# A nanobody interface, one side chain at a time

The target is a transcriptional regulator from Pseudomonadota.

Target sequence: MAKSTINQAVRIFYDKAVLPDGGIVEMVIWQVPEPVPPTTHGLKYRLFYGKDGERIVGYDNERGKGDHRHFKSRETAYRFVSSEKLVADFLADVDKARGDA

Starting nanobody, numbered sequentially along the chain: QVQLVETGGGLVQPGGSLRLSCTASGFFSRFYDMYWVRQAPGKGLEWLSGISGRSGDASYARSVKGRFTISRDNAKNTLYLQMNSLQPDDTAVYFCVKRSLIRLGGKYIYYWGQGTQVTVSS

A model of the two together, with the target as the first chain:
């Protein structure tokens, strides 16, 4: 059996805001020692915007489906480029969902 | 808690150079739009330069373009302003500024450092 070492994920980004209307934005990105299958880029992440107990915008790759995006009632594959673009794309969707775009 | 600490100010002769540093704590600055802003004695605030958290692109006011360079070192969580060809009217307090990632009430929130004094002697 090939030897493997499971190192802990290192959190490289975190931000959370509770909005005046009660909405919640929470973003977390970890650098992981082995890529999260089926992705190859070595990050694990969950970016969330929700209100009234409902997720409205979500970006994550934690559930074995690769990089994916949730916007209102739609879920689609997401083309990962970088952590910076990931955060920017998520925030643009949050702005759009909130009517601030 | 968010903190921004500017260093590197001081007295310099006309034509001289300085590099300002802004060390961030409480957040990972590479994801945020960051700015340098100055206030000369008796004057209002002047936005000088910014660096985008989304694209990494830099922008400059016409008054400093070609003389000042914004950059950052993500490993040190530090923003820089390289200032060349300084003139007496560059004398000001220089502030490091962070913009929030999302709008609150339709407006971005800005967080300011304490500032560092730059004096171009004459």
């Amino acid at each position: 059996m090939a030897k493997s070492t499971i190192n802990q994920a290192v959190r490289i980004f975190y931000d959370k805001a509770v909005l005046p209307d009660g909405g919640i934005v929470e973003m977390v990105i970890w650098q992981v020692p082995e890529p999260v299958p089926p992705t190859t880029h070595g990050l694990k992440y969950r970016l969330f915007y929700g209100k009234d107990g409902e997720r409205i915008v979500g970006y994550d790759n934690e559930r074995g489906k690769g990089d994916h995006r949730h916007f209102k009632s739609r879920e689609t594959a997401y083309r990962f480029v970088s952590s910076e673009k990931l955060v920017a794309d998520f925030l643009a969707d949050v702005d759009k969902a909130r009517g601030d775009a | 808690q968010v903190q921004l600490v500017e260093t590197g100010g001081g007295l310099v002769q006309p034509g001289g150079s300085l590099r300002l540093s802004c060390t961030a704590s409480g957040f990972f600055s590479r994801f945020y739009d960051m700015y340098w802003v100055r206030q000369a004695p008796g004057k209002g605030l002047e936005w000088l330069s910014g660096i985008s958290g989304r694209s990494g692109d830099a922008s400059y006011a016409r008054s400093v373009k070609g003389r000042f360079t914004i950059s950052r070192d993500n490993a040190k969580n530090t923003l820089y302003l390289q200032m060349n060809s300084l003139q007496p009217d560059d004398t000001a307090v220089y502030f490091c500024v962070k913009r929030s990632l999302i709008r609150l009430g339709g407006k971005y929130i800005y967080y300011w450092g304490q500032g560092t004094q730059v004096t171009v002697s004459s």

Every structure and every change in binding described here was computed, not measured.

## The CDR loops against the target's strands and helix

The first trial changed binder Leu104 to Met, and against the starting design the variant won on predicted affinity. In this CDR3 position, leucine had only grazed Leu19 on a target strand, whereas methionine packed against it. A longer, unbranched side chain probably reached that hydrophobic surface more easily. The variant became the current lead.

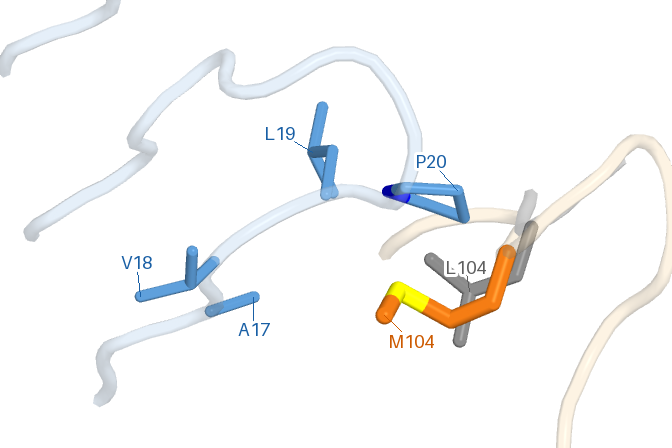
Leu104 to Met beside target Ala17, Val18, Leu19 and Pro20, with the old side chain gray, the new one orange and target residues blue. The close-ups each come from a single predicted structure, whose polar contacts are dashed; some don't hold up in repeat predictions, and the text doesn't count them.

The next trial combined Tyr32 to Phe in CDR1 with Leu101 to Gly in CDR3, and the prediction looked like a big step backward. Tyr32 had packed against target Phe13 and hydrogen-bonded to Asp15, while Leu101 had rested on target Phe13 and Leu91. The variant could not be placed reliably on the target. Losing the hydroxyl, the leucine side chain or both could have been responsible, and neither mutation was kept.

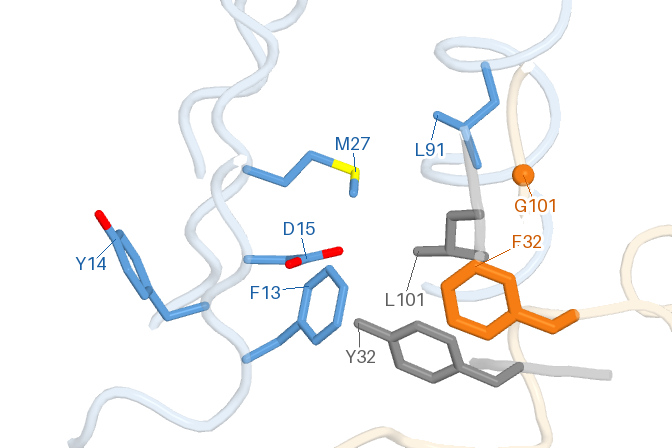
Tyr32 to Phe and Leu101 to Gly, with target Phe13, Asp15, Met27 and Leu91.

In CDR2, the Arg54 to Tyr mutation boosted predicted affinity. Arginine had packed only against Ala88 of the target helix, while tyrosine also lay against Glu84 and Lys85, perhaps because a neutral ring suited a spot beside lysine better. Elsewhere, binder Ile102 gained packing with target Ala17 and Met27, and binder Arg103 formed a salt bridge with target Asp95, so the benefit may not have been purely local. Tyr54 joined Met104 in the current lead.

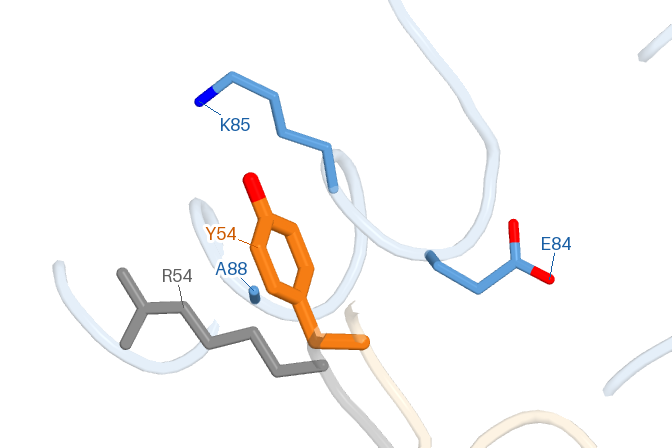
Arg54 to Tyr beside target Glu84, Lys85 and Ala88.

## CDR1 and the start of the target helix

As for Arg30 to Val, the binder ended up binding far worse in the prediction. Arg30 had made a hydrogen bond to target Ser83 and a salt bridge with Glu84. Valine's short, nonpolar side chain could supply neither and hardly reached Glu84. In CDR3, Met104 picked up target Pro20 and Ile102 lost target Met27. The current lead kept its arginine.

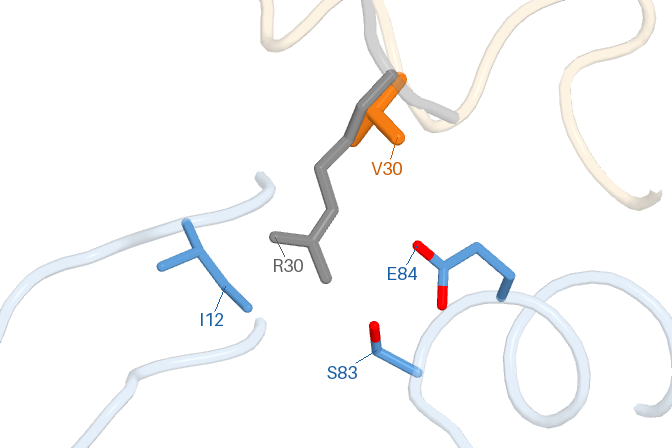
Arg30 to Val, shown with target Ile12, Ser83 and Glu84.

With Phe31 to Arg, binding was expected to fall steeply relative to the current lead. The binder's phenyl ring had nestled between Phe13 and Ile29 on the target's strands and Ser83, Glu84 and Val87 on its helix. No dependable bound structure emerged for the variant, which was dropped. The likely problem was the cost of burying a charge in a largely hydrophobic site.

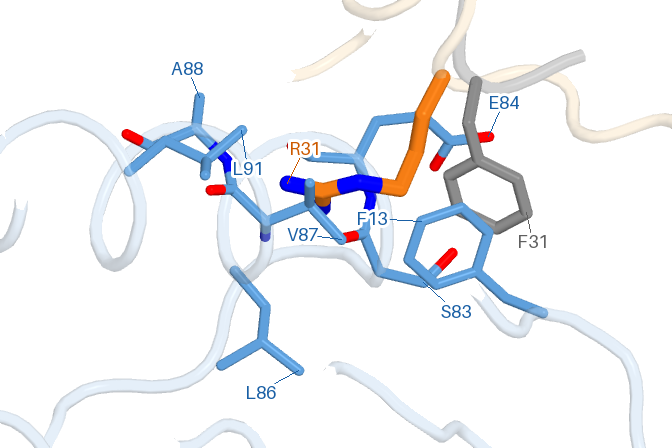
Phe31 to Arg, with the variant laid onto the earlier design's pose near target Phe13, Ser83, Glu84 and Val87.

After Arg30 to Trp, the binder showed a large loss in computed affinity. Its position on the target became uncertain, so tryptophan's contacts could not be read. An indole is big but uncharged, which suggests that size could not substitute for arginine's pairing with target Glu84. The current lead stood.

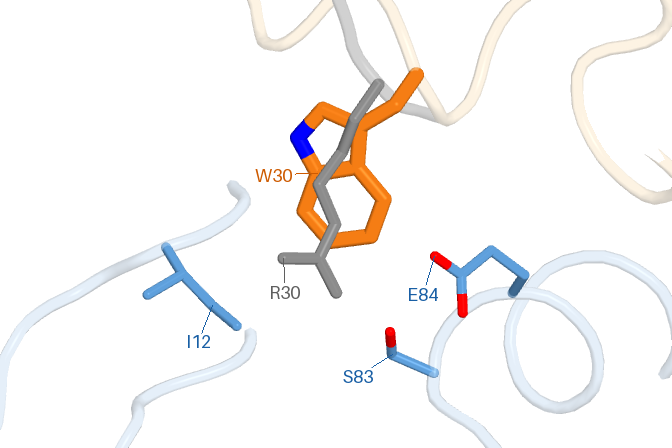
Arg30 to Trp near target Ile12, Ser83 and Glu84.

Against the current lead, the Arg30 to Ser variant lost on predicted affinity, though less heavily than valine or tryptophan. Serine gave up the salt bridge and the bond to target Ser83, but it packed against target Glu84 and hydrogen-bonded to it. That remaining polar link may have softened the loss. Arg30 stayed.

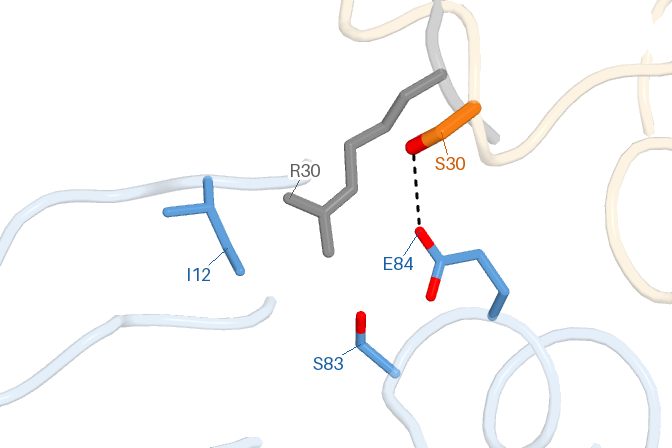
Arg30 to Ser alongside target Ile12, Ser83 and Glu84.

The Phe31 to Ile mutant looked like a major setback in the prediction. Isoleucine still touched target Phe13, Glu84 and Val87 but no longer reached Ile29 or Ser83, and the salt bridge from binder Arg103 to target Asp95 disappeared too. Hydrophobicity alone was apparently insufficient where a broad, flat ring had fitted, and Phe31 was retained.

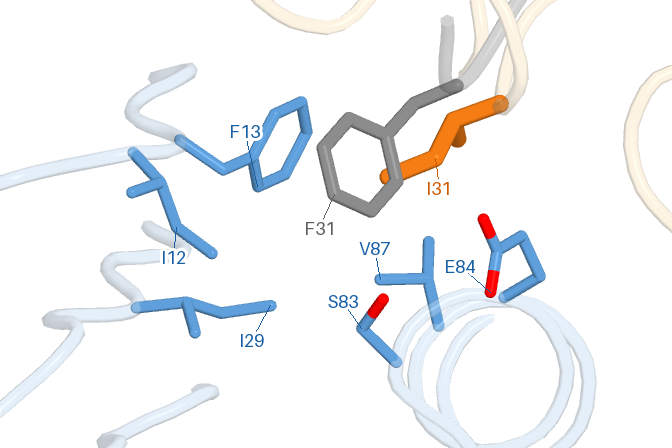
Phe31 to Ile among target Phe13, Ile29, Ser83, Glu84 and Val87.

## Along the target's strands

Back in CDR3, the Met104 to Val mutation compromised predicted affinity. Valine packed against Pro20 in a target loop, where methionine had packed against Leu19. Together with the earlier leucine result, this suggests that Leu19 was the more useful partner and that shorter, branched side chains struggled to engage it. Met104 remained.

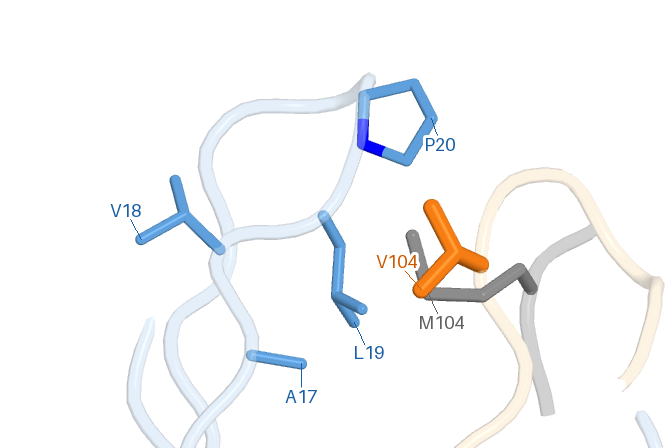
Met104 to Val beside target Ala17, Val18, Leu19 and Pro20.

As for Ile102 to Tyr, the binder ended up with weaker modelled binding. Isoleucine had sat on target Ala17, Val25 and Met27. Tyrosine kept these, added Asp15, Leu19 and Leu91, and hydrogen-bonded to Asp15. Binder Arg103 also gained a backbone hydrogen bond to target Arg98, and binder Met104 reached target Pro20. However, binder Tyr32 and Leu101 both lost their packing against target Phe13. The bigger ring may have made its contacts at its neighbors' expense, and it was not carried forward.

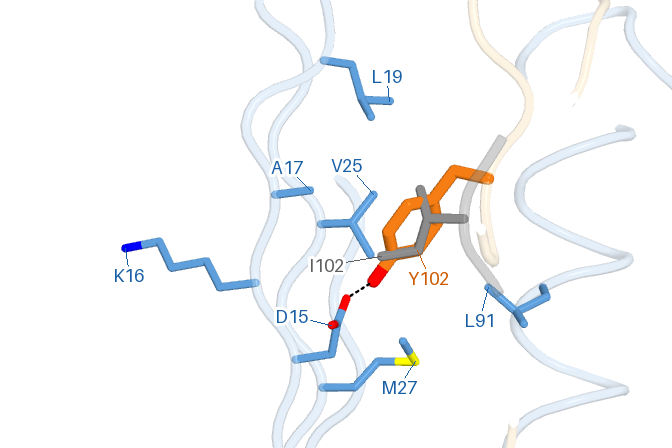
Ile102 to Tyr with target Asp15, Ala17, Leu19, Val25, Met27 and Leu91.

Once Phe28 to His in CDR1 was paired with Ile102 to Tyr, binding was expected to decrease relative to the current lead. Phe28 had packed against target Ile12 and Phe13, whereas histidine kept Ile12, hydrogen-bonded to its backbone and let go of Phe13. Tyr102 made much the same contacts as before, without target Leu19, while binder Leu101 and Met104 gained target Asp15 and Pro20, respectively. Since Tyr102 had already lost on its own, histidine's effect was unclear. Both mutations were left behind.

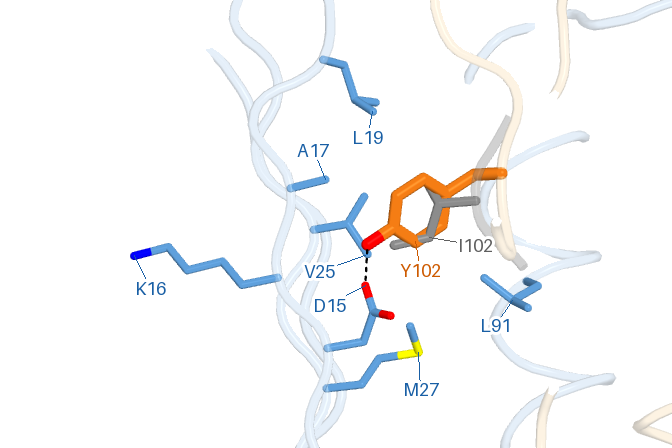
The Ile102 to Tyr mutation of this pair, with target Asp15, Ala17, Val25, Met27 and Leu91.

After Ile102 to Leu, the binder showed a steep drop in predicted affinity. Leucine kept target Val25 but traded Ala17 and Met27 on the strands for Leu91 and Val94. Binder Met104 gained target Pro20, and binder Arg103 lost its salt bridge to target Asp95. Simply moving a side chain's branch point seems to have changed how CDR3 sat, so the current lead kept Ile102.

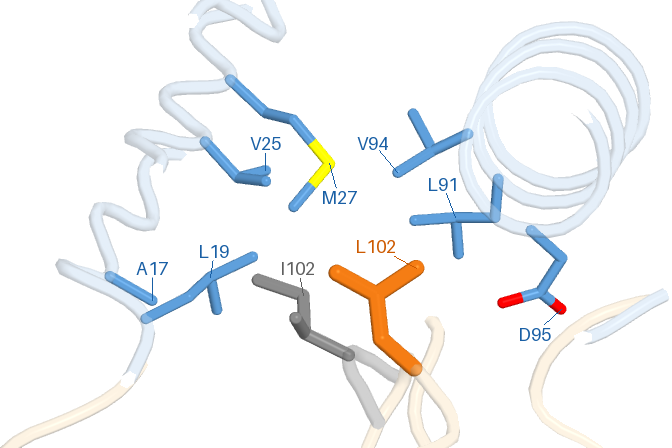
Ile102 to Leu among target Ala17, Val25, Met27, Leu91, Val94 and Asp95.

## Around the target's Glu84 and Asp95

Against the current lead, a variant carrying Arg30 to Thr and Phe31 to Tyr lost heavily on computed affinity. Threonine only brushed target Glu84, with none of arginine's polar bonds. Tyrosine kept most of the ring's packing and hydrogen-bonded to target Ser83 but lost Ile29, while binder Ile102 came away from target Ala17 and Met27. The other results at position 30 make threonine a plausible cause, although this trial could not separate the mutations. Neither was adopted.

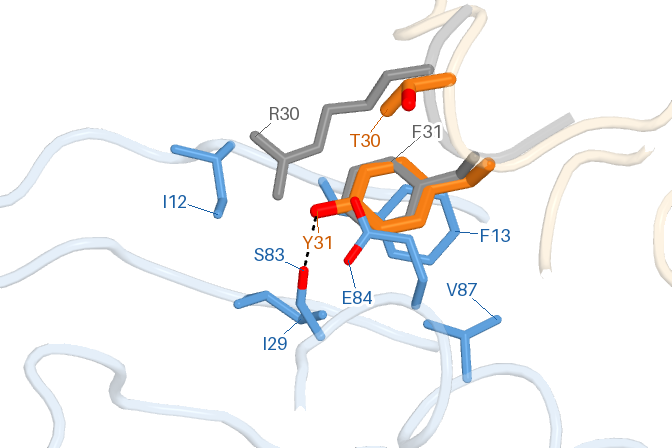
Arg30 to Thr and Phe31 to Tyr, with target Phe13, Ile29, Ser83, Glu84 and Val87.

In CDR3, the Arg103 to Tyr mutant looked like a long step backward for predicted binding. Arginine's salt bridge with target Asp95 vanished, and tyrosine found no lasting partner. Binder Tyr32 gained packing with target Asp15, but binder Tyr54 and Ile102 lost target Lys85 and Met27, respectively. A neutral ring was probably a poor match for this acidic spot, and the variant was set aside.

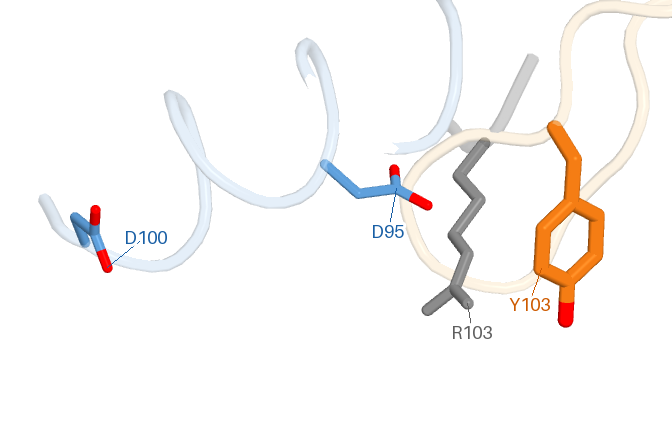
Arg103 to Tyr near target Asp95 and Asp100.

The Arg103 to Ala mutation reduced computed affinity, though less severely than tyrosine had. Alanine could not pair with target Asp95 and merely skimmed Leu19, and binder Ile102 again lost target Met27. Both replacements point to the value of the positive charge, with tyrosine's bulk perhaps adding a further cost. Arg103 stayed in place.

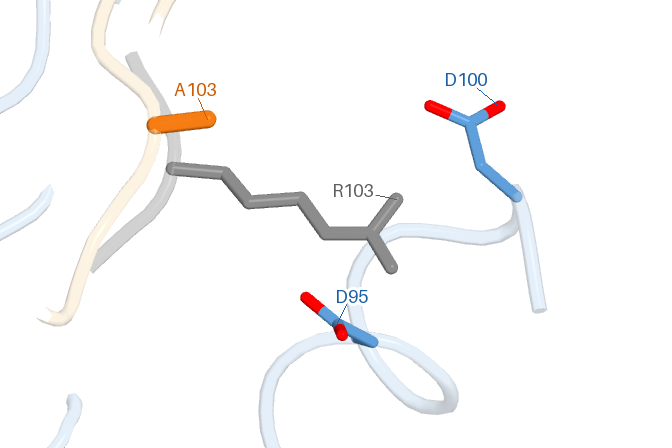
Arg103 to Ala, shown with target Asp95 and Asp100.

As for Arg30 to Ile in CDR1, the binder was predicted to bind far worse. No trustworthy arrangement of the complex was found. Like valine, isoleucine had no polar side-chain group to offer target Ser83 or Glu84, consistent with a need for polar bonding there. The current lead was unchanged.

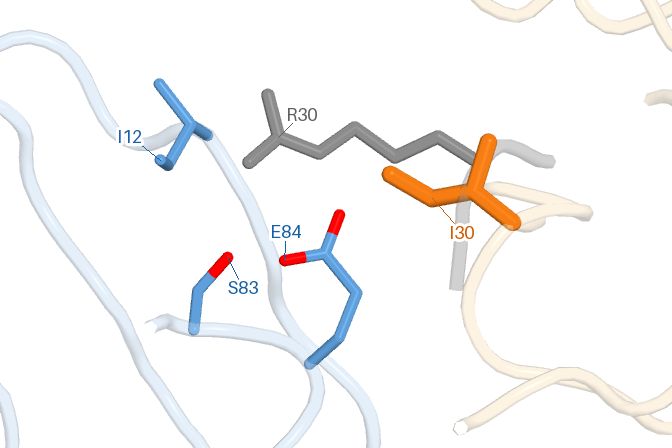
Arg30 to Ile near target Ile12, Ser83 and Glu84.

## The rim of the interface

With Gly105 to Asp in CDR3, binding was expected to increase relative to the current lead. Glycine had made no consistent contact with the target, and aspartate only grazed target Pro20, so the contacts did not explain the gain. Replacing a flexible glycine might have steadied the loop. The variant became the current lead.

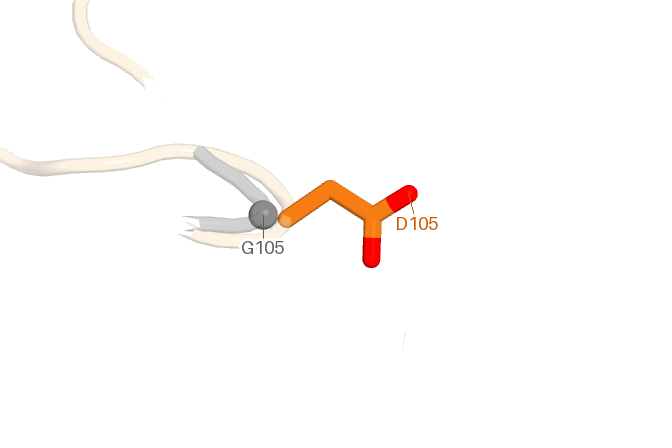
Gly105 to Asp, with no target residue close enough to be drawn.

After Phe28 to Thr and Tyr54 to Ala, the binder showed a gain in predicted affinity over the current lead. In CDR1, position 28 exchanged packing against target Ile12 and Phe13 for a hydrogen bond to the Ile12 backbone. In CDR2, alanine lost target Lys85 and only lightly touched Glu84 and Ala88. Binder Phe31 also picked up target Ile29, a contact seen in an earlier lead. A small polar residue may suit that strand's backbone, but neither mutation was tested alone, so the credit belongs to the pair. Both were kept.

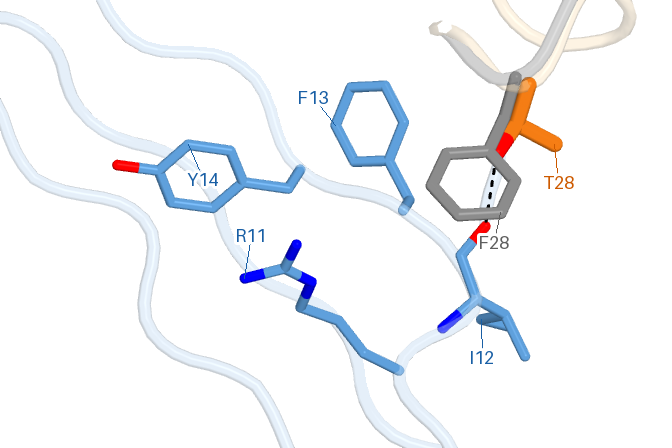
Phe28 to Thr beside target Arg11, Ile12, Phe13 and Tyr14.

## The whole interface

The best design overall differed from the start by Phe28 to Thr, Arg54 to Ala, Leu104 to Met and Gly105 to Asp. It was predicted to bind far better than the starting nanobody, and its interface was modelled with confidence.

Final sequence: QVQLVETGGGLVQPGGSLRLSCTASGFTSRFYDMYWVRQAPGKGLEWLSGISGASGDASYARSVKGRFTISRDNAKNTLYLQMNSLQPDDTAVYFCVKRSLIRMDGKYIYYWGQGTQVTVSS

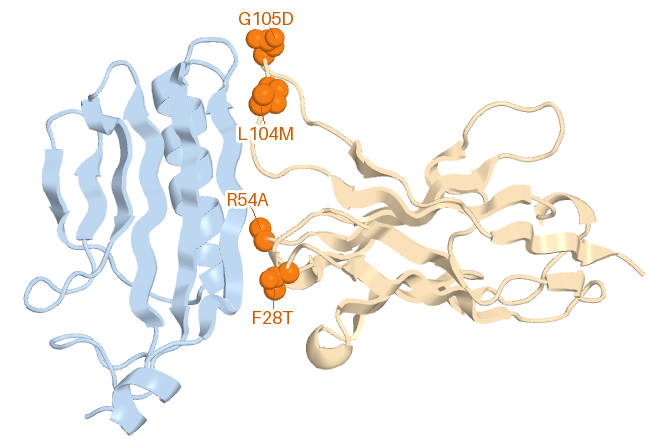
The whole final complex, with the target pale blue, the binder pale orange and side chains that differ from the start as orange spheres.

The predictions favor a binder with a closely fitted hydrophobic center flanked by positive charges. In that center, they favor a phenyl ring at binder position 31, between the target's strands and helix, and isoleucine at 102, over target Ala17, Val25 and Met27. Binder Tyr32 and Leu101, which both pack against target Phe13, look worth keeping, although they were only changed together. On the flanks, arginines at binder positions 30 and 103 pair with target Glu84 and Asp95, and a flexible methionine at 104 reaches target Leu19.

At the binder's rim, the predictions favor aspartate at 105 and the combination of threonine at 28 with alanine at 54. They argue against removing either flanking arginine, putting a charged or branched aliphatic residue at 31, shortening 104, or replacing Ile102 with a large ring or even its isomer leucine. On this target, extra contacts did not guarantee better predicted binding when existing ones were lost along the way.